The target, a GNAT family acetyltransferase from Alphaproteobacteria: MRPGAPTTRPSNASSPPCNPIEVRIADQLAGGAPPTSSSPIVRPAGAEDIPALAAIIRGVGLFSAEEADDFVASLPAALAESQDGRQWLVTSDGSGAALFQPEPAPGVWNMLFLGVLPASRRRGVGRDLVIAVERRTIELGARMLLIDTSSLPAMAPARALYAFLGYEQVAEIPDYWAVGDSKWTFRRVLS

The starting binder, a nanobody of 124 residues: QVKLEESGGGSVQTGGSLRLTCAASGRTDSLLVMGWFRQAPGKEREFVSGINLRLGFSGYADSVKGRFTISRDNAKNTVDLQMNSLKPEDTAIYYCAATTNARLSSDSEKYDYWGQGTQVTVSS

This is the structural model for those sequences.
Amino acid sequence: MRPGAPTTRPSNASSPPCNPIEVRIADQLAGGAPPTSSSPIVRPAGAEDIPALAAIIRGVGLFSAEEADDFVASLPAALAESQDGRQWLVTSDGSGAALFQPEPAPGVWNMLFLGVLPASRRRGVGRDLVIAVERRTIELGARMLLIDTSSLPAMAPARALYAFLGYEQVAEIPDYWAVGDSKWTFRRVLS
Amino acid sequence: QVKLEESGGGSVQTGGSLRLTCAASGRTDSLLVMGWFRQAPGKEREFVSGINLRLGFSGYADSVKGRFTISRDNAKNTVDLQMNSLKPEDTAIYYCAATTNARLSSDSEKYDYWGQGTQVTVSS
Repeated sequence: MRPGAPTTRPSNASSPPCNPIEVRIADQLAGGAPPTSSSPIVRPAGAEDIPALAAIIRGVGLFSAEEADDFVASLPAALAESQDGRQWLVTSDGSGAALFQPEPAPGVWNMLFLGVLPASRRRGVGRDLVIAVERRTIELGARMLLIDTSSLPAMAPARALYAFLGYEQVAEIPDYWAVGDSKWTFRRVLS
Repeated sequence: QVKLEESGGGSVQTGGSLRLTCAASGRTDSLLVMGWFRQAPGKEREFVSGINLRLGFSGYADSVKGRFTISRDNAKNTVDLQMNSLKPEDTAIYYCAATTNARLSSDSEKYDYWGQGTQVTVSS
């Protein structure tokens, strides 16, 4: 996407050219919606979840049609055999999903993708997914979870969710995604 | 500054298999996409396959879907192209390509770094 003024994302502001790493969509806590007793369970994804994962990938609005097609086509192999320790979690109702993997440093993990269907946003789904990733990575020996995101104003709700959950920004690489669109790395110690 | 080095090219009969490897060195931690292009004599360079290094999804040209598989090995800092059911029309120089700032794309102009190429020859 296209940071800065005058529209460093010239012409395609609502649009296709997002860096996939910038596609995390946090469920916003600022809406104040109460937790529901019927909140869906977060669990590991399997092949039976591919239709739901596809809907989430297509519905987050962050991929071109070609990118979304490629992402969805890669799911069967990814779910059949873990690549680089990557794991998917999905909500039982298919409303949200997260992708995460270990980093080269021992005990360090990174959440690469967080997606919530638009109709399910502001209902705590994103928060539940982040918490589930934390719990899963702790079970796997994690001491730290990283989240890389965009500095753009459009990602402020995601960054607010991470801060609410106890993440701190620990690094910035200016203009990493594009001129005016920096990579901000958030970190939470899990130990 | 990123260096890309291809290996694994060679000659095979129609129906055979080859595995190409691209090793990346230098400042590879900022790479977002790696892929393969090919160029046959007298033709323009064309996209074969690419992989998004962070999210792990892959794209393929229609002519190779179902026969070629791209994968990566983070521990070795390599990207592989497994080529099965090879045909004479797959004969080409295969180039590894990579970029720091582009989406996965079939457009060669979106790639910042290029290897020297490795020859693949498929005989009848």

The site combined an acidic helical stretch of the target (Glu66, Glu67, Asp70), a hydrophobic patch (Phe63, Phe71, Leu112), and loops bearing Asp84, Arg86, Tyr176 and Trp177. The nanobody met it mainly with CDR2, flanked by CDR1, CDR3 and a little framework. Numbering runs sequentially along each chain and follows no antibody scheme. All structures and outcomes here were computed, not measured, so the effect of each edit is a prediction.

The first round made the edit Phe57→Trp in CDR2 of the starting binder, which served as the working design. The phenylalanine had rested against the target's Glu67, Asp70 and Phe71. The variant ranked lower, and no reliable binding pose emerged. Tryptophan is also aromatic, but its larger ring system may not have fitted against the helix.

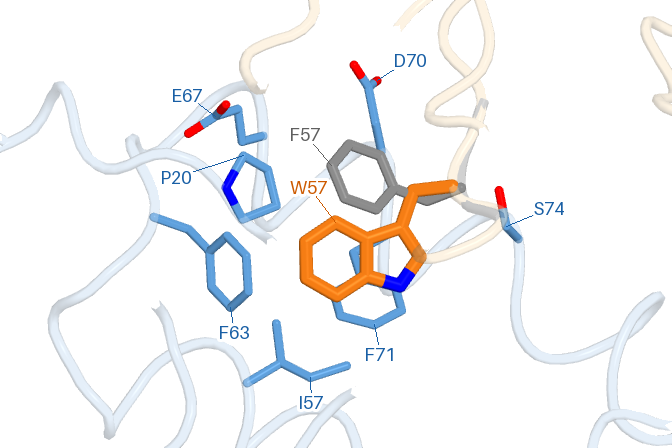
Phe57→Trp, overlaid on the earlier pose near target Glu67, Asp70 and Phe71, with the old side chain gray, the new one orange and target residues blue. Here and below, any dashes link polar atoms that lie close in one sampled model; the discussion ignores those that don't recur across predictions.

Round 2 combined Ser30→Asn + Gly59→Ile. The CDR1 serine had only grazed target Tyr176, and the CDR2 glycine had grazed Asp70. Predicted binding was much weaker, and the complex could not be modelled with confidence. Such light contacts explained little, though replacing a glycine can strain a backbone or crowd its neighbours.

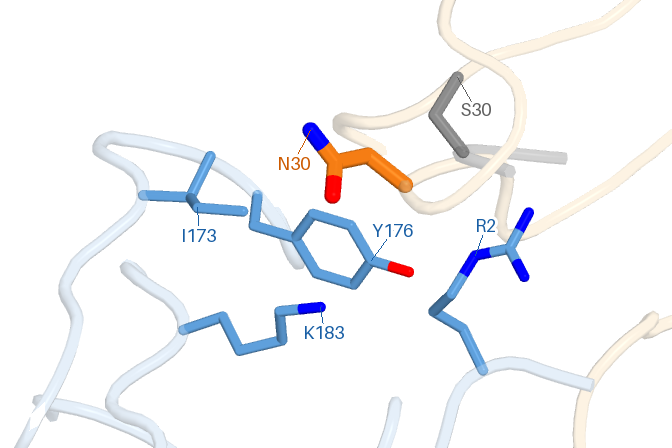
Ser30→Asn with target Ile173, Tyr176 and Lys183.

Round 3 tried Asn52→Asp + Phe57→Leu, both in CDR2. Asn52 had brushed target Pro20, while Phe57 lay along the acidic helix. The pair came out far behind in the prediction, with no dependable pose. It added a negative charge and removed a flat ring, and either could have contributed.

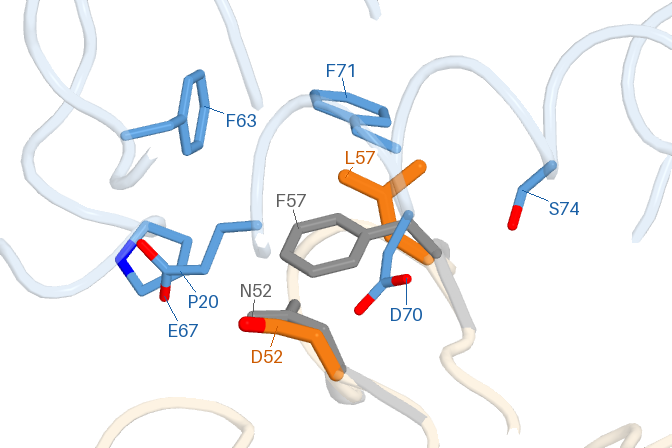
Asn52→Asp + Phe57→Leu, overlaid on the earlier pose near target Pro20, Glu67, Asp70 and Phe71.

In round 4 the edits were Leu53→His + Phe57→Asp. Leu53 had made a backbone hydrogen bond to target Arg86, next to the helix covered by Phe57. This was expected to reduce affinity greatly, and the binder's placement became uncertain. An aspartate facing target Glu67 and Asp70 would plausibly be repelled, although the histidine's share was unknown.

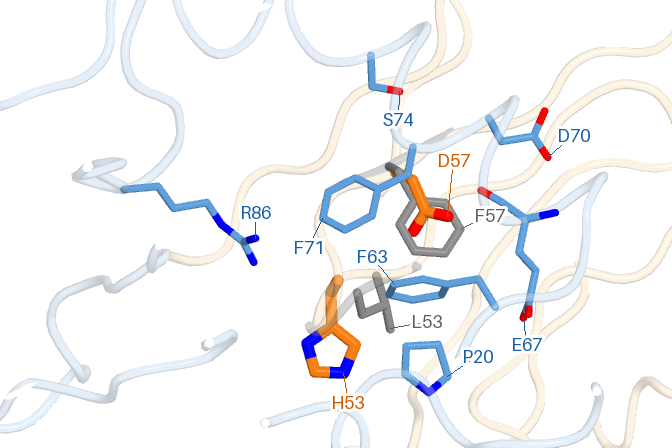
Leu53→His + Phe57→Asp, overlaid on the earlier pose near target Glu67, Asp70, Phe71 and Arg86.

Round 5 took Asn52→Asp alone, at the position that skimmed target Pro20. It was predicted to be harmful, again without a trustworthy pose. Since the shape hardly changed, the new charge or altered hydrogen bonding within CDR2 may have been responsible. The loss was smaller than in round 3, suggesting that Leu57 had added a cost there.

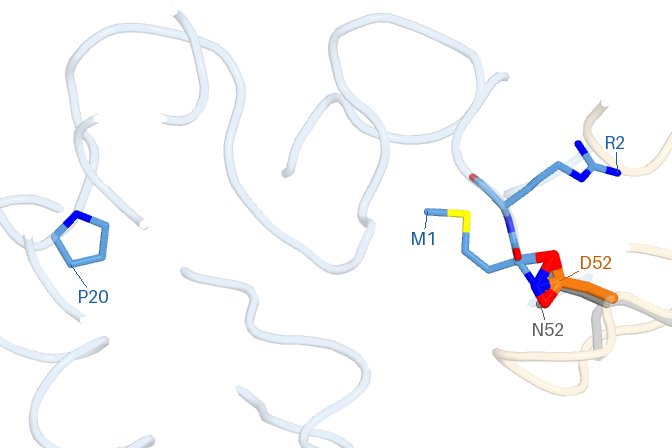
Asn52→Asp with target Met1, Arg2 and Pro20.

Round 6 paired Leu32→Gln + Arg54→Lys. In CDR1, Leu32 had leaned on target Tyr176 and Trp177. In CDR2, Arg54 had packed against target Ile21 and Leu112, hydrogen bonded to Asn110 and, through its backbone, to Arg86, and formed a salt bridge with Asp148. The variant ranked far lower and had no convincing pose. Lysine keeps the charge but lacks arginine's flat end, and glutamine is a more polar partner for aromatic rings, so both were possible causes.

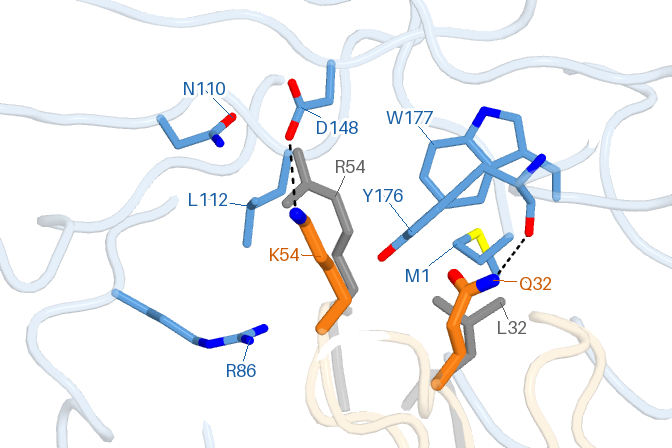
Leu32→Gln + Arg54→Lys with target Arg86, Asn110, Leu112, Asp148, Tyr176 and Trp177.

Round 7 made the CDR3 edit Leu104→Tyr, where the leucine had scarcely reached target Glu67 and Asp70. Predicted binding was much stronger, and this became the working design. Tyr104 packed against both residues, hydrogen bonded to Asp70 and made a backbone hydrogen bond to Glu67. The pose shifted, letting binder Ser106 hydrogen bond to target Glu66 and binder Arg54 lean on target Trp177. Tyrosine probably suited the helix because it offers a broad ring for packing and a hydroxyl that can donate to a carboxylate.

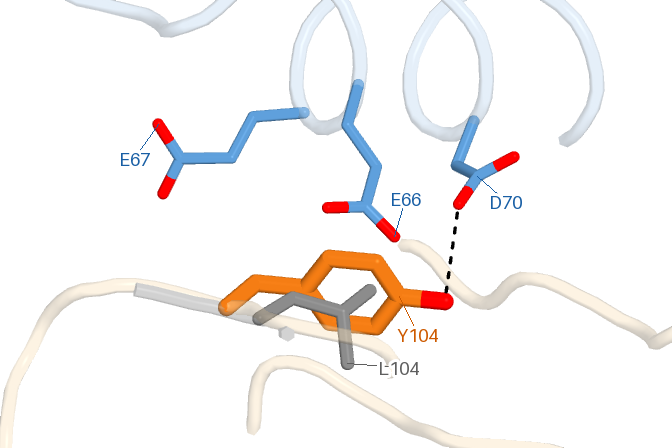
Leu104→Tyr with target Glu66, Glu67 and Asp70.

Round 8 changed the neighbouring residue, Arg103→Val. The arginine had packed on target Glu67 and formed a salt bridge with it. The edit was predicted to be very harmful. Val103 barely reached target Pro17 and Glu67, and in the shifted pose binder Tyr104 lost its hold on Glu67 and Ser106 its backbone bond to Glu66. The salt bridge had apparently helped position this whole stretch of CDR3.

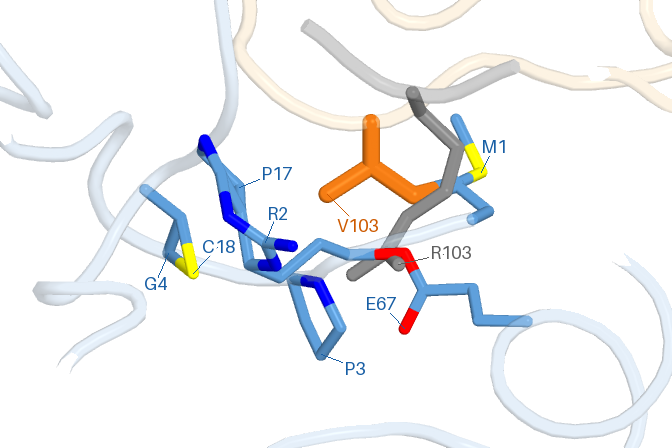
Arg103→Val with target Pro17, Cys18 and Glu67.

Round 9 brought Phe57→His + Gly59→Asn. Phe57 still covered target Glu67, Asp70 and Phe71, with Gly59 just touching Asp70. The variant came out far behind in the prediction, and no pose could be trusted. A smaller, more polar ring and a side chain in place of glycine could each have disturbed how CDR2 lay on the helix.

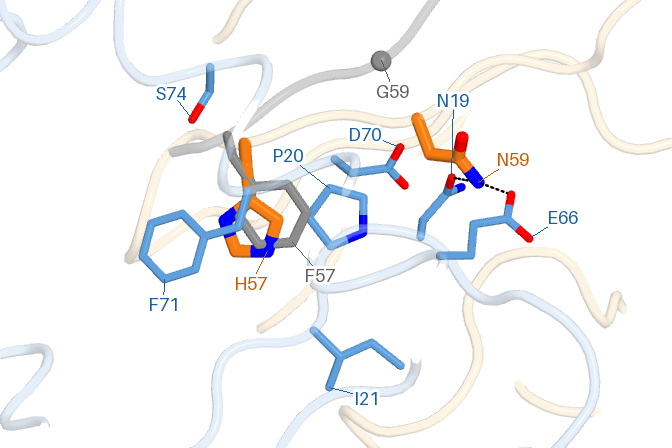
Phe57→His + Gly59→Asn with target Glu66, Asp70, Phe71 and Ser74.

Round 10 tested Leu32→Gly + Ser105→Asn. The leucine had rested on target Tyr176, and the CDR3 serine had brushed Glu66. Predicted binding was weaker. Neither new residue kept a steady contact, and the binder moved, losing the Tyr104 packing on target Asp70 and the backbone bonds from Ser58 to target Ser74 and Ser106 to target Glu66. Loss of the leucine's packing was a plausible cause, but was not isolated.

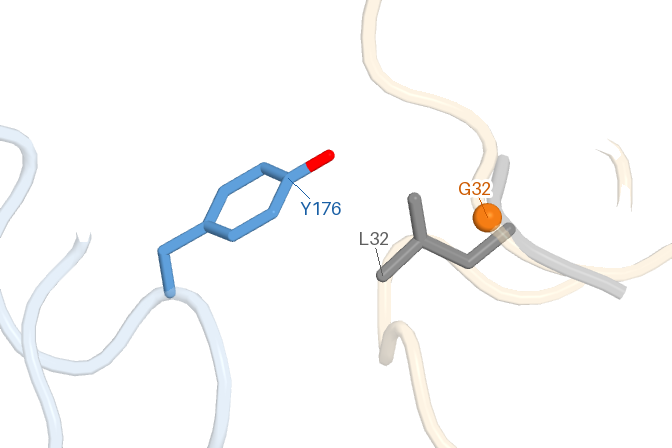
Leu32→Gly with target Tyr176.

Round 11 applied Gly59→Ile by itself, at the edge of target Asp70. It ranked far lower, with no reliable pose. This edit could therefore have accounted for much of the loss in round 2. The glycine probably mattered for the room or backbone freedom it allowed, since it contributed so little contact.

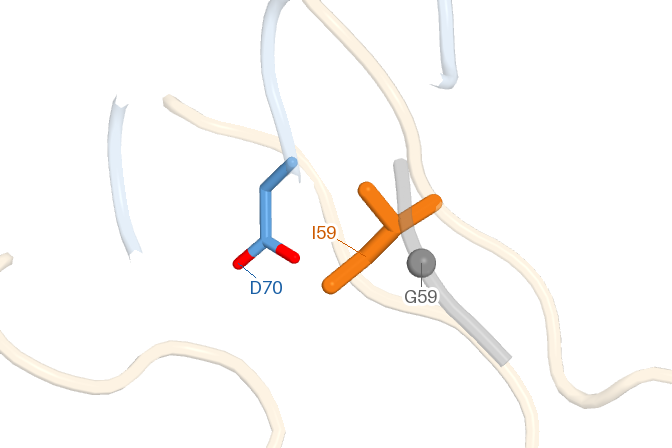
Gly59→Ile with target Asp70.

Round 12 made the edit Tyr104→Lys, replacing the residue that packed on and hydrogen bonded to target Glu67 and Asp70. It was expected to reduce affinity sharply. Lys104 found no lasting partner, and as the pose shifted, binder Ser106 let go of target Glu66 and binder Arg54 of target Trp177. Even beside acidic residues, a flexible positive side chain seemed unable to replace the ring.

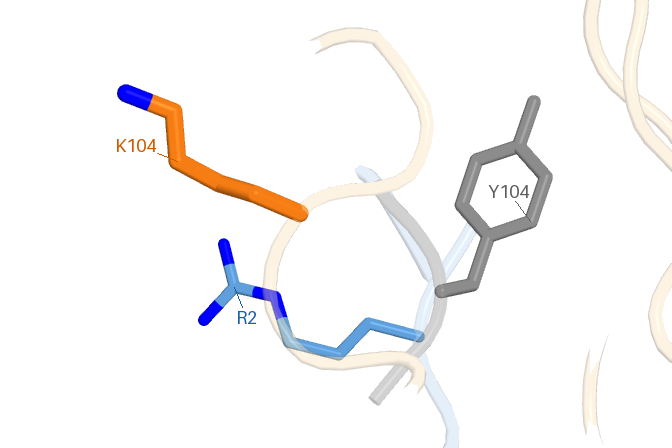
Tyr104→Lys, with the old binder overlaid on the new pose and target Arg2 shown.

Round 13 tried Arg54→Tyr. By then the arginine packed on target Leu112 and Trp177 and hydrogen bonded to the Leu112 backbone, while its own backbone bonded to Arg86. The edit was expected to enhance affinity and joined the working design. Tyr54 kept the packing and the Arg86 bond, and also packed on and hydrogen bonded to target Asp148, although a shift in pose cost binder Tyr104 its backbone bond to target Glu67. A ring with a polar tip seemed to suit this partly hydrophobic, partly acidic spot, and a positive charge was evidently dispensable.

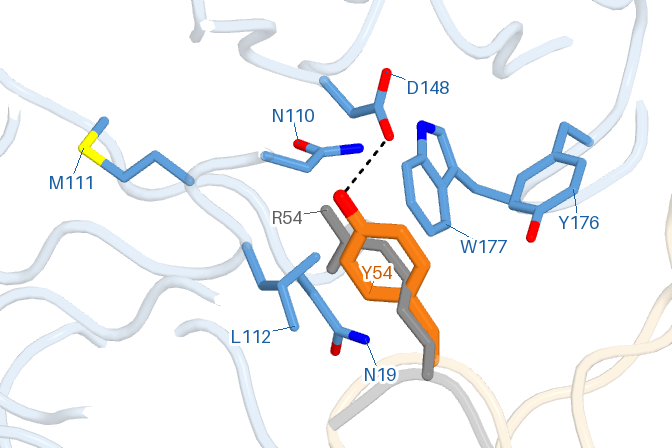
Arg54→Tyr with target Asn110, Leu112, Asp148 and Trp177.

Round 14 combined Leu31→Lys + Ser106→Asp. The CDR1 leucine had grazed target Tyr176, and the serine had hydrogen bonded to Glu66 through both backbone and side chain. Predicted binding was much weaker, and the pose was left in doubt. Repulsion between the new aspartate and the acidic helix was a likely factor, though the lysine may also have mattered.

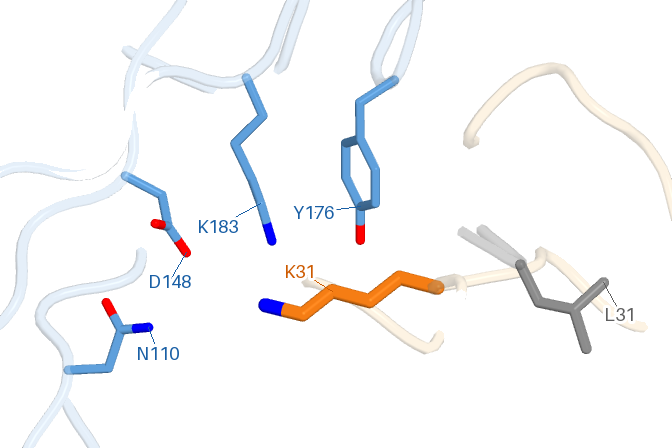
Leu31→Lys, overlaid on the earlier pose near target Asp148, Tyr176 and Lys183.

Round 15 took Phe57→His alone, again altering the ring that lay on target Glu67, Asp70 and Phe71. It was predicted to be very harmful and gave no credible pose. With histidine and tryptophan each ranking lower as single edits, the position appeared to need phenylalanine's particular size and nonpolar face.

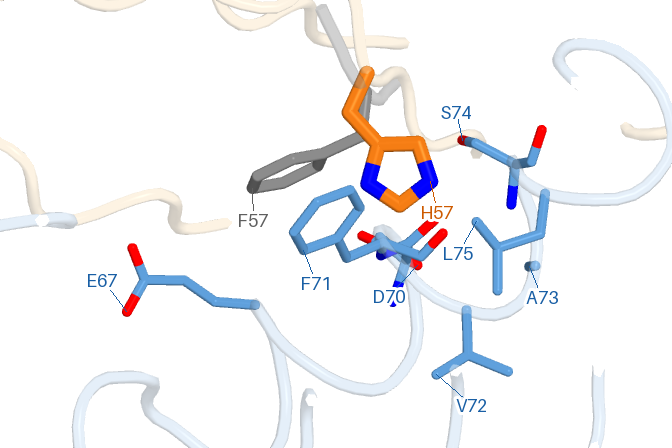
Phe57→His, overlaid on the earlier pose near target Glu67, Asp70, Phe71 and Ser74.

Round 16 introduced Leu55→Phe + Ser106→Arg. The CDR2 leucine had sat against target Phe63, Phe71 and Leu112, with a backbone bond to Arg86, while the serine bonded to Glu66. The pair came out ahead in the prediction, and both edits entered the working design. Phe55 kept the leucine's partners. Arg106 retained the backbone bond to Glu66, packed against it and formed a salt bridge with target Asp70. Binder Asn101 also gained a hydrogen bond to the backbone of target Asp175, while binder Leu32 lost packing on target Trp177. Fuller coverage of the hydrophobic patch and better charge pairing were both plausible reasons, and they could not be separated.

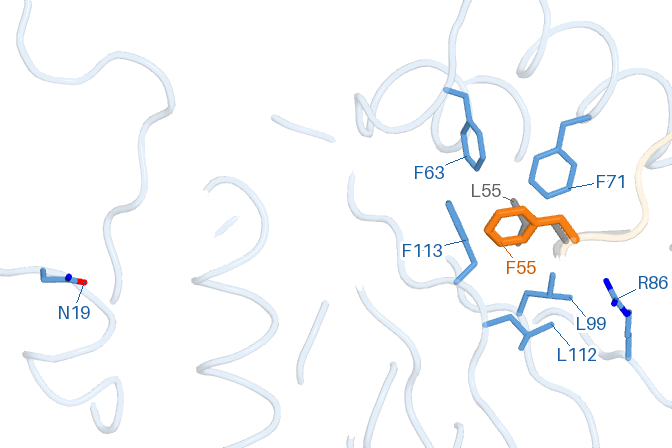
Leu55→Phe with target Phe63, Phe71, Arg86 and Leu112.

Round 17 tested Tyr104→Arg, where the tyrosine packed on target Glu67 and Asp70 and hydrogen bonded to Asp70. The variant ranked far lower. Arg104 hardly touched Glu67. Binder Arg106 gained a salt bridge to target Glu66 but lost its backbone bond there, and binder Arg103 and Asn101 also lost contacts. Gains in packing by binder Leu32 and Phe57 did not compensate. As with lysine, charge seemed a poor substitute for tyrosine's fit.

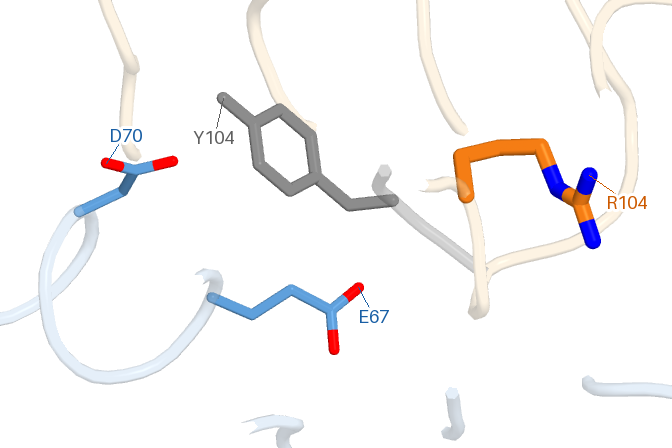
Tyr104→Arg with target Glu67 and Asp70.

Round 18 made the edits Phe57→Gly + Ala102→Met. Phe57 had lain on the target helix, and the CDR3 alanine had just reached target Trp177. Predicted binding was far weaker, with no dependable pose. Removing the ring probably left a gap against the helix, and the methionine's effect could not be read separately.

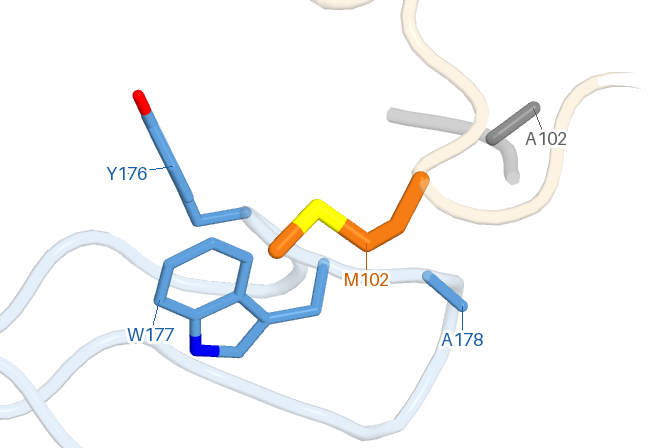
Ala102→Met, overlaid on the earlier pose near target Tyr176, Trp177 and Ala178.

The best design overall was that of round 16, carrying Arg54→Tyr + Leu55→Phe + Leu104→Tyr + Ser106→Arg. It ranked far higher than the starting binder, and its interface was predicted with confidence.

Its sequence: QVKLEESGGGSVQTGGSLRLTCAASGRTDSLLVMGWFRQAPGKEREFVSGINLYFGFSGYADSVKGRFTISRDNAKNTVDLQMNSLKPEDTAIYYCAATTNARYSRDSEKYDYWGQGTQVTVSS

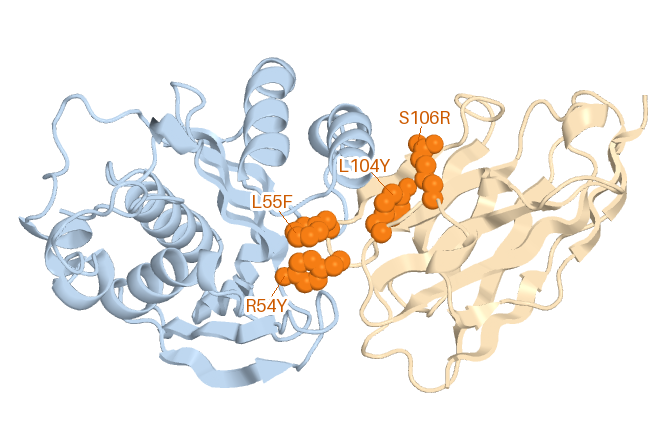
The final complex, with the target pale blue, the binder pale orange and the side chains that differ from the start as orange spheres.

The predictions favored a binder that laid aromatic rings on this target from both CDR2 and CDR3. In CDR2, that meant Tyr54 between target Leu112, Trp177 and Asp148, a large hydrophobic residue at 55 against target Phe63, Phe71 and Leu112, and specifically phenylalanine at 57 on the helix. Backbone bonds to target Arg86 and Ser74 accompanied this packing. In CDR3, Tyr104 on target Glu67 and Asp70 gave the largest predicted gain, and Arg103 was needed opposite Glu67. Arg106 reaching target Asp70 and Leu32 resting on target Tyr176 fitted the same picture, though neither was tested alone, nor was Phe55.

The predictions argued against replacing the binder's Phe57, putting a bulky residue in place of Gly59, or adding an acidic side chain at 52 and probably at 57 or 106. They also argued against trading Tyr104 for lysine or arginine. On this acidic helix, positive charge was favored where it could form a salt bridge, alongside well-fitted rings.